# A nanobody against a Streptomyces winged helix-turn-helix regulator

The starting design was a nanobody that sat against the strands and an adjoining helix of its target, a winged helix-turn-helix transcriptional regulator from Streptomyces. Every structure and binding outcome here was predicted by computation, not measured.

Target: MIGRRWTGSVVQAAGQGARRFSEYRAMIEGISDRLLSQRLKELEAAGLIDRAVVPSTPVQILYQLTPDGQALVDALLPLAQWSQRRSGYRGGSRLPAA

Starting nanobody: EVQLVESGGGLVKPGGSLRLSCAASGRTISNALLAWFRQAPGKEREFVSAINSRDRTYYADSVKGRFTISRDNAKNSLYLQMNSLRAEDTAVYYCAADDSRYGYGLMVEFPYWGQGTLVTVSS

Predicted structure:
Amino acid sequence: MIGRRWTGSVVQAAGQGARRFSEYRAMIEGISDRLLSQRLKELEAAGLIDRAVVPSTPVQILYQLTPDGQALVDALLPLAQWSQRRSGYRGGSRLPAA
Amino acid sequence: EVQLVESGGGLVKPGGSLRLSCAASGRTISNALLAWFRQAPGKEREFVSAINSRDRTYYADSVKGRFTISRDNAKNSLYLQMNSLRAEDTAVYYCAADDSRYGYGLMVEFPYWGQGTLVTVSS
Repeated sequence: MIGRRWTGSVVQAAGQGARRFSEYRAMIEGISDRLLSQRLKELEAAGLIDRAVVPSTPVQILYQLTPDGQALVDALLPLAQWSQRRSGYRGGSRLPAA
Repeated sequence: EVQLVESGGGLVKPGGSLRLSCAASGRTISNALLAWFRQAPGKEREFVSAINSRDRTYYADSVKGRFTISRDNAKNSLYLQMNSLRAEDTAVYYCAADDSRYGYGLMVEFPYWGQGTLVTVSS
């Protein structure tokens, strides 16, 4: 699951505060809407992301980390930091393909 | 395709209760985002309640504490228990589902809707 294309990028975007579908799309360079939707639904089925509803008019749907999803992000942070130190920092606003 | 059919509407006095049902067919709704909306005559459709695939529930402020949404995955059905009904709850109630594997990238749309069931709260 985590090793599938784009899944790591979606989890990382969620950890960086993405909630709305458009925020994920903006943070993840090159992902299609179809593939983003599919990855979000897979993460929801895995219990790592929830669809939350803001009861507004019109109603809004957010994709946010569950407690398990946040625990996964937290568990991956040391690995990401180790990887960053070895590879050097490649700053930017967009997440690369995973 | 998913087909949704509401039932349980009717005439009830203020303070009364009704239980709405929404039976789904065509596909299982166990992983769907499910919702109730309502539309009073001459008004826009408004959100009432939702339940996600992890059974987290959401309510409009106007119904919170009085209405309870639930699902029964074995019966492929969605329910709305409505207590302490008021005249302002009079509306056609619709169930809706987001069960699309493809998604549209639009976070505010439900692709599947029932035909509606009328709830009238009157003396």

Numbering runs sequentially along each chain, not by an antibody scheme.

The binder's Leu33, Phe37, Phe47, Ala50 and Tyr58 covered a hydrophobic patch around target Val53, Val59 and Ile61. Beside it, CDR2 made polar contacts with target Glu44, Asp50 and Arg51, while Asp98 in CDR3 formed salt bridges with target Lys41 and Arg51.

## CDR3 and the contacts along the strands

We began in the binder's CDR3, with glycine 105 to valine. The glycine had only grazed target Arg25 and Asp33. The mutation gave a predicted affinity that was conserved. Valine merely brushed target Ser37 and Lys41, apparently burying little, and the start remained our working design.

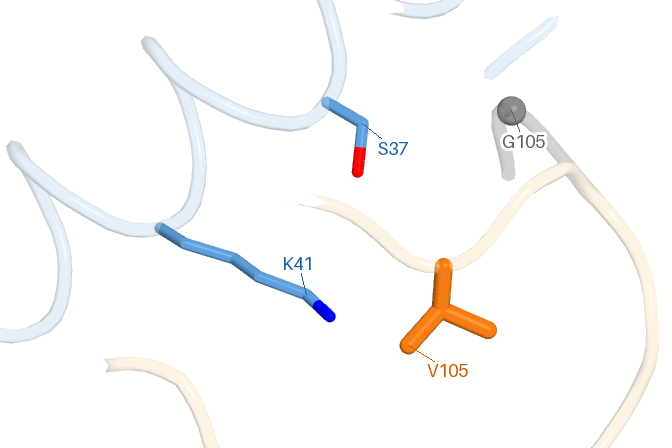
Glycine 105 to valine near target Ser37 and Lys41, with the old binder laid onto the new pose, the old residue gray, the new orange and the target's blue. Throughout, dashed lines are the polar contacts of just the one model drawn; the text goes by what most predictions agree on, which may be fewer bonds.

Tyrosine 58 to isoleucine replaced a CDR2 ring that lay against target Ala52 and Val53. After this mutation, the computed affinity was lower. No reliable pose emerged, but a shorter, branched side chain may have covered the strand less well.

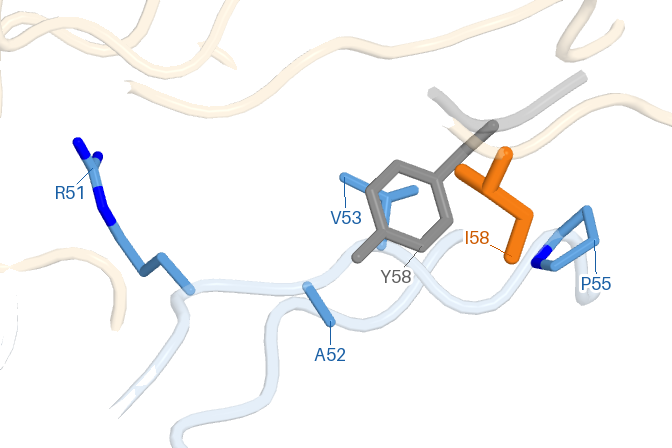
Tyrosine 58 to isoleucine beside target Ala52 and Val53.

Leucine 33 to aspartate came with arginine 54 to serine. The leucine, in CDR1, had rested on target Arg51, Val53 and Ile61, and the arginine had paired with target Asp50 and touched Thr66. The prediction for binding: probable impairment. The binder could not be placed with confidence. Either a charge in the hydrophobic patch or a missing salt bridge could have been responsible.

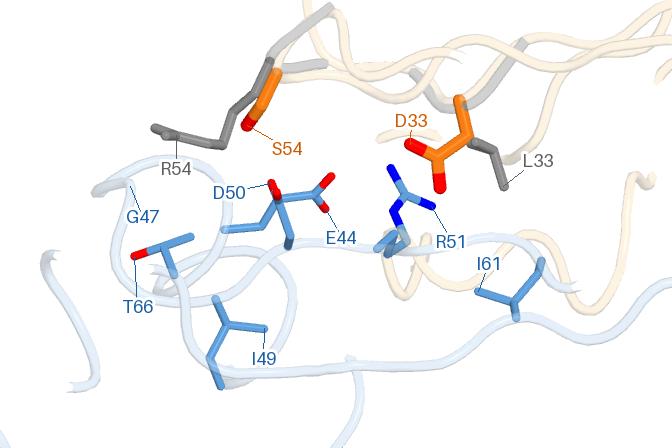
Leucine 33 to aspartate and arginine 54 to serine, laid onto the earlier pose near target Asp50, Arg51 and Ile61.

The next variant combined serine 53 to asparagine with methionine 107 to leucine. The serine had hydrogen-bonded to target Glu44, while the methionine had no regular partner. Carrying both, the modelled complex appeared as stable as the working design, which we kept. The pose shifted, with Asn53 resting against target Glu44 and Leu107 against target Pro58, so a loss and a gain may have cancelled.

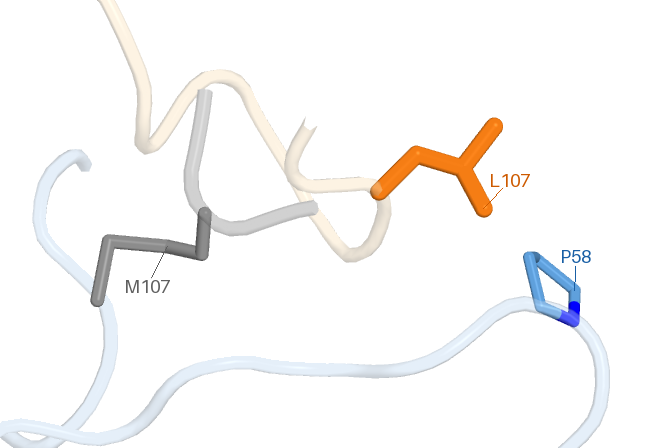
Methionine 107 to leucine by target Pro58, with the old binder laid onto the new pose.

Glycine 103 to leucine, glycine 105 to isoleucine and phenylalanine 110 to isoleucine changed residues that had skimmed the target, at Ser37, at Arg25 and Asp33, and at Val59 respectively. Introduced together, they compromised the predicted affinity. There was no dependable pose to inspect, though replacing both glycines might have restricted the loop's shape.

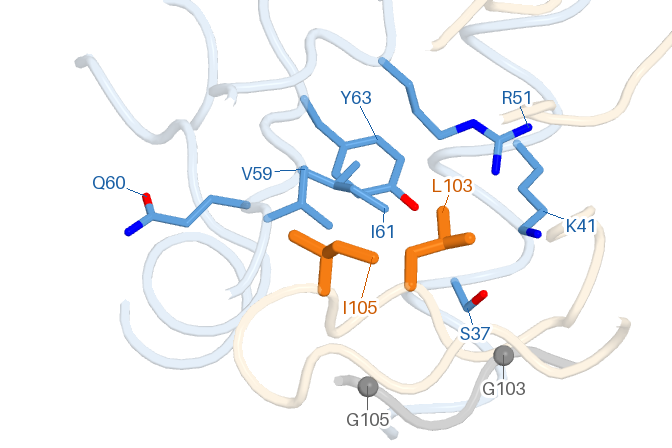
Glycine 103 to leucine and glycine 105 to isoleucine, laid onto the earlier pose near target Ser37, Lys41 and Tyr63.

Back in CDR2, arginine 54 to asparagine and tyrosine 58 to lysine altered the partners of target Asp50 and Thr66, and of target Ala52 and Val53. Afterwards, the expected affinity was lower. The placement was uncertain, but the result fitted the earlier hints that the arginine's charge, the tyrosine's ring or both were useful.

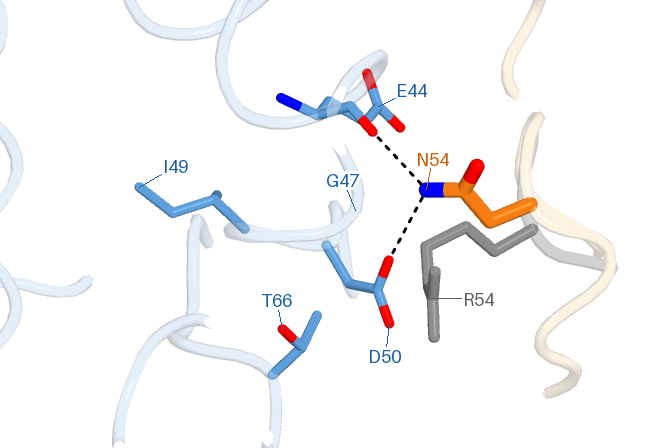
Arginine 54 to asparagine near target Asp50 and Thr66.

Then came asparagine 52 to isoleucine, methionine 107 to glutamate and valine 108 to isoleucine. Only the asparagine had held a steady contact, a hydrogen bond to the backbone of target Arg51. The computed effect on binding: a probable loss. No clear pose formed. Isoleucine's side chain cannot make that bond, which offered one possible explanation.

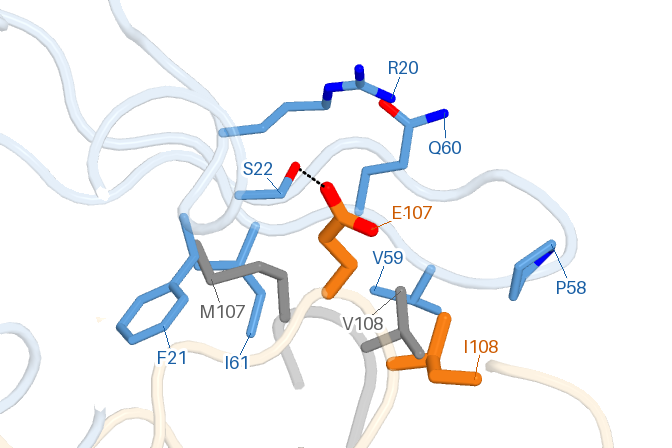
Methionine 107 to glutamate and valine 108 to isoleucine near target Pro58, Val59 and Ile61.

## CDR3 along the target's loops and helices

Leucine 106 to aspartate, methionine 107 to leucine and valine 108 to asparagine changed a stretch with no lasting hold on the target. With these mutations, the predicted complex appeared more stable, and this became the working design. Asp106 formed a salt bridge with target Arg20 and hydrogen bonds with target Ser22. The binder's Leu107, Asn108 and Tyr104 met target Pro58, Ile61 and Asp33 respectively. The aspartate plausibly anchored the loop, although no variant isolated it.

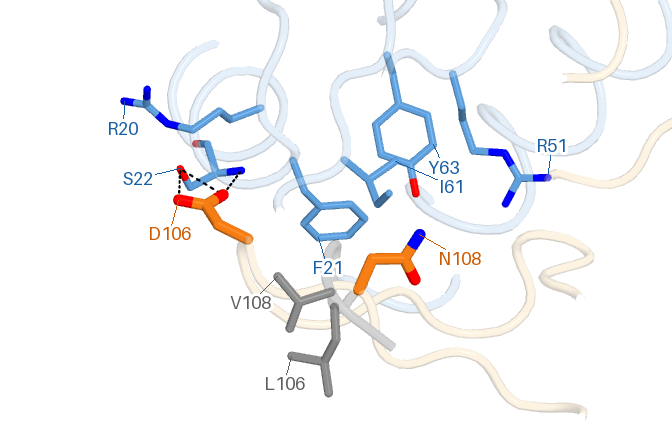
Leucine 106 to aspartate and valine 108 to asparagine near target Arg20, Ser22 and Ile61, with the old binder laid onto the new pose.

On that background came aspartate 98 to tyrosine and glycine 103 to methionine. The aspartate had held target Arg51 through a salt bridge and a backbone hydrogen bond, and the glycine had grazed target Phe21 and Ser37. The pair gave a modelled affinity that was compromised. Tyr98 lay on target Ile61, while Met103 reached target Ser37 and Tyr63. These contacts probably did not repay the lost charge pairing.

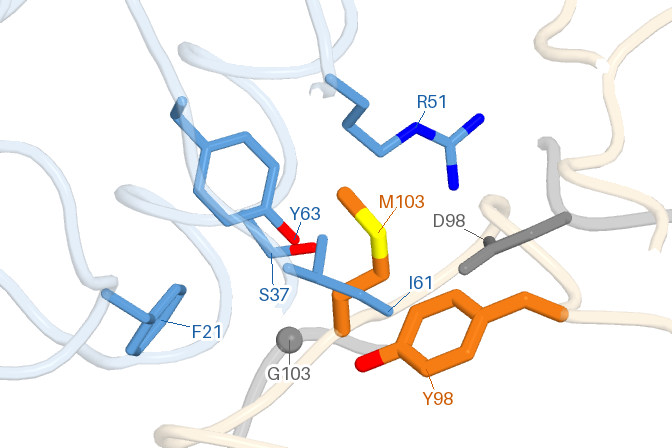
Aspartate 98 to tyrosine and glycine 103 to methionine among target Ser37, Arg51, Ile61 and Tyr63.

Asparagine 52 to aspartate and leucine 107 to serine changed the partners of the target's Arg51 backbone and Pro58. After these mutations, the predicted affinity was far lower. The pose was unresolved. Aspartate lacks the amide's hydrogen-bond donor and serine offers little surface to a proline, so either may have contributed.

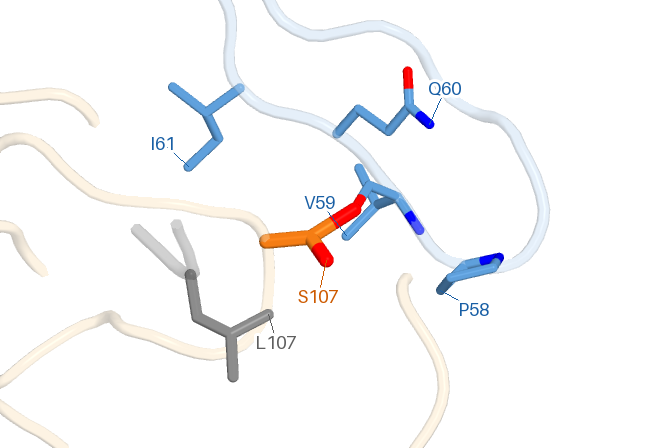
Leucine 107 to serine beside target Pro58 and Gln60.

Asparagine 108 to valine restored the starting residue at a position touching target Ile61. The prediction for binding: probable improvement, and we carried it forward. Val108 nestled against target Val59 and Ile61 and made a backbone-to-backbone hydrogen bond with Val59, as might suit a hydrophobic residue that favors strands. Elsewhere, binder Ser53, Arg56 and Tyr102 gained contacts with target Glu44, Asp50 and Lys41, while binder Asp98, Tyr104 and Asp106 gave up some of theirs.

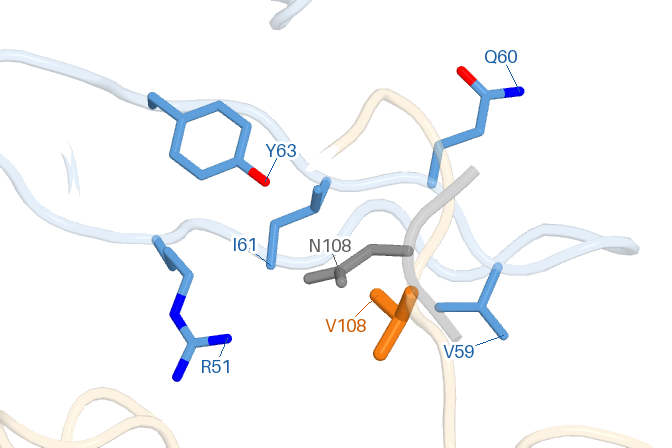
Asparagine 108 to valine beside target Val59 and Ile61.

Tyrosine 102 to asparagine, glycine 103 to threonine and glycine 105 to phenylalanine followed. The backbones at 102 and 105 had bonded to target Lys41 and Tyr63, and Gly103 had brushed target Ser37 and Lys41. Carrying all three, the computed complex appeared less stable than the working design. Those contacts persisted, and although binder Arg56 lost its salt bridge to target Asp50, the contacts gave no clear explanation.

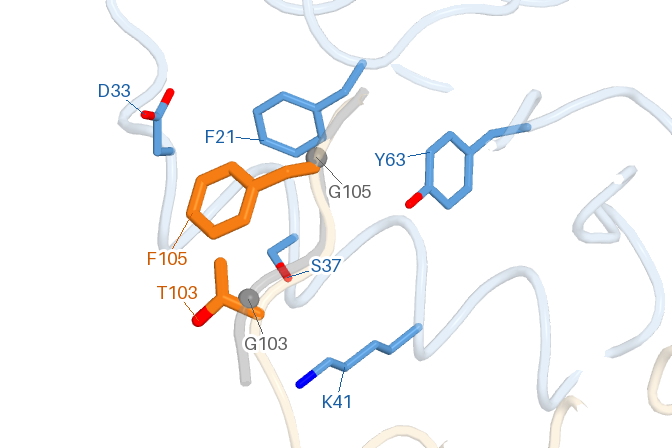
Glycine 103 to threonine and glycine 105 to phenylalanine near target Ser37, Lys41 and Tyr63.

Tyrosine 59 to serine and glycine 103 to proline changed residues in glancing contact, the first with target Pro55 and the second with target Ser37 and Lys41. Introduced into the binder, they improved the predicted affinity and joined the working design. Both contacts stayed light, and binder Arg56 lost its salt bridge here too, so that bridge seemed dispensable. Proline may have stiffened the loop helpfully, but its effect could not be separated from the serine's.

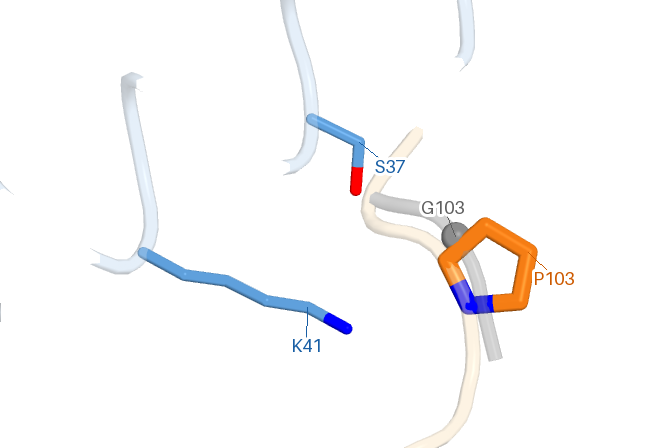
Glycine 103 to proline beside target Ser37 and Lys41.

## Around the target's Arg51

Next were leucine 33 to threonine, asparagine 52 to glycine and arginine 101 to glutamate. On the target, the leucine had covered Arg51 and Val53, the asparagine had bonded to the Arg51 backbone, and the arginine had grazed Lys41. Afterwards, the modelled affinity was far lower. Thr33 hydrogen-bonded to target Arg51, but Gly52 held nothing steadily, and binder Arg54 and Tyr102 lost contacts even as Arg56 regained its bridge. The grip on the strand had probably loosened.

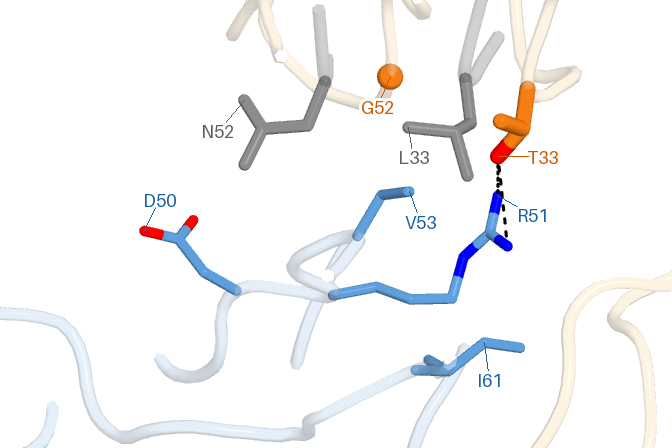
Leucine 33 to threonine and asparagine 52 to glycine beside target Arg51 and Val53.

Tyrosine 104 to aspartate came alone. By now the ring lay among target Phe21, Ser37, Leu40, Lys41, Arg51 and Tyr63, with hydrogen bonds to Glu44 and Arg51 and, through its backbone, to Ser37. The computed effect on binding: probable impairment, and a large one. Asp104 kept the backbone bond, formed a salt bridge with target Arg51 and engaged Tyr63, while binder Arg54 and Gly105 lost contacts. A new charge pair apparently could not replace a ring filling the pocket.

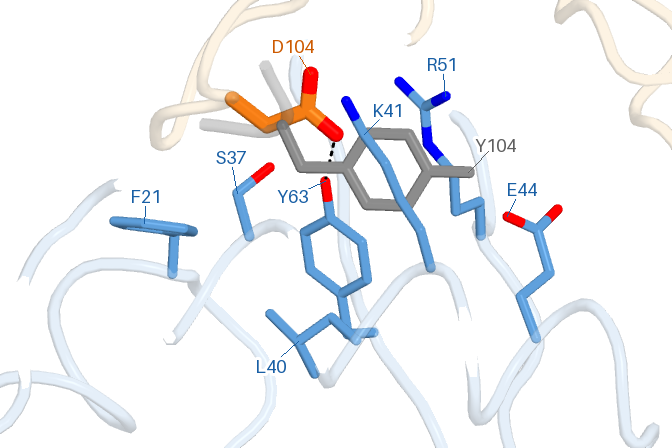
Tyrosine 104 to aspartate among target Phe21, Leu40, Arg51 and Tyr63.

Serine 100 to tryptophan and tyrosine 104 to leucine changed a residue whose backbone bonded to target Lys41, along with that same ring. With both, the predicted complex appeared less stable than the working design. Trp100 kept its bond. Leu104 retained most of the packing but no longer reached target Glu44 or Arg51, and binder Leu33 also left Arg51. The milder loss than with aspartate suggested that hydrophobic bulk did part of the tyrosine's job.

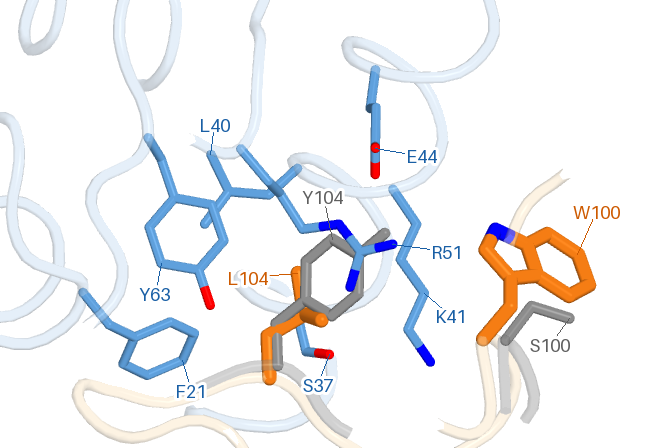
Serine 100 to tryptophan and tyrosine 104 to leucine near target Phe21, Lys41 and Glu44.

Aspartate 98 to glutamate, tyrosine 104 to proline and glycine 105 to proline involved the salt bridge to target Arg51, the pocket and the backbone bond to target Tyr63. Together they gave an expected affinity that was severely compromised. Glu98 kept the bridge, but Pro104 made only a backbone bond to target Tyr63, and Pro105 leaned on target Phe21. Binder Leu33, Arg54 and Tyr102 also lost contacts. An emptied pocket and a distorted loop were both plausible causes.

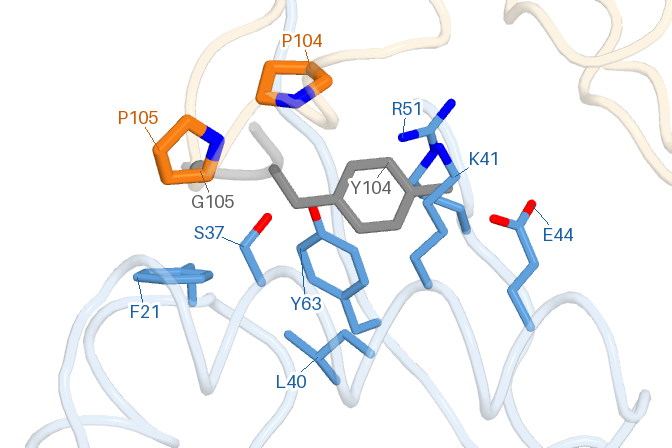
Tyrosine 104 to proline and glycine 105 to proline among target Phe21, Arg51 and Tyr63.

## The whole interface

The best design carried tyrosine 59 to serine, glycine 103 to proline, leucine 106 to aspartate and methionine 107 to leucine. It was predicted to bind far better than the start, with a confidently modelled interface.

Its sequence: EVQLVESGGGLVKPGGSLRLSCAASGRTISNALLAWFRQAPGKEREFVSAINSRDRTYSADSVKGRFTISRDNAKNSLYLQMNSLRAEDTAVYYCAADDSRYPYGDLVEFPYWGQGTLVTVSS

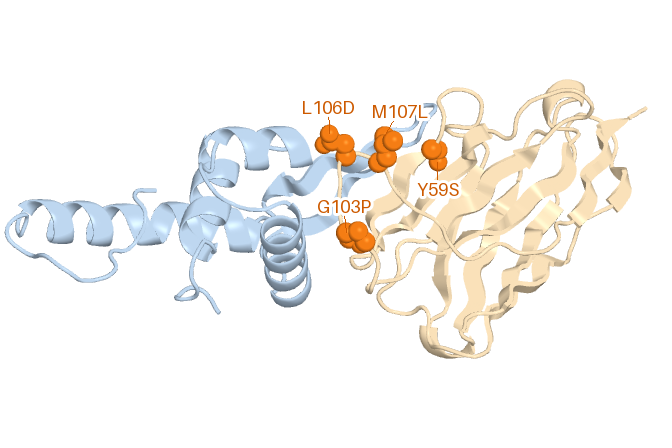
The final complex, with the target pale blue, the binder pale orange and side chains that differ from the start as orange spheres.

So what did this target want from a binder? The predictions favored tyrosine at binder position 104, filling the pocket while hydrogen-bonding to target Glu44 and Arg51. Further along CDR3, they favored aspartate at 106, which ended up bonding to target Phe21, Ser22 and Ile61, and hydrophobic residues at 107 and 108 against target Pro58 through Ile61.

Along the strands, they favored hydrophobic cover from binder Leu33 and Tyr58, beside the untested framework residues Phe37 and Phe47. The preferred polar partners were an amide at 52 for the target's backbone, arginine at 54 for target Asp50 and an acid at 98 for target Arg51, though this evidence came from combined mutations.

The predictions argued against putting charge into the hydrophobic patch, replacing Asn52, or loading both 103 and 105 with larger side chains. They also consistently disfavored giving up the binder's tyrosine at 104.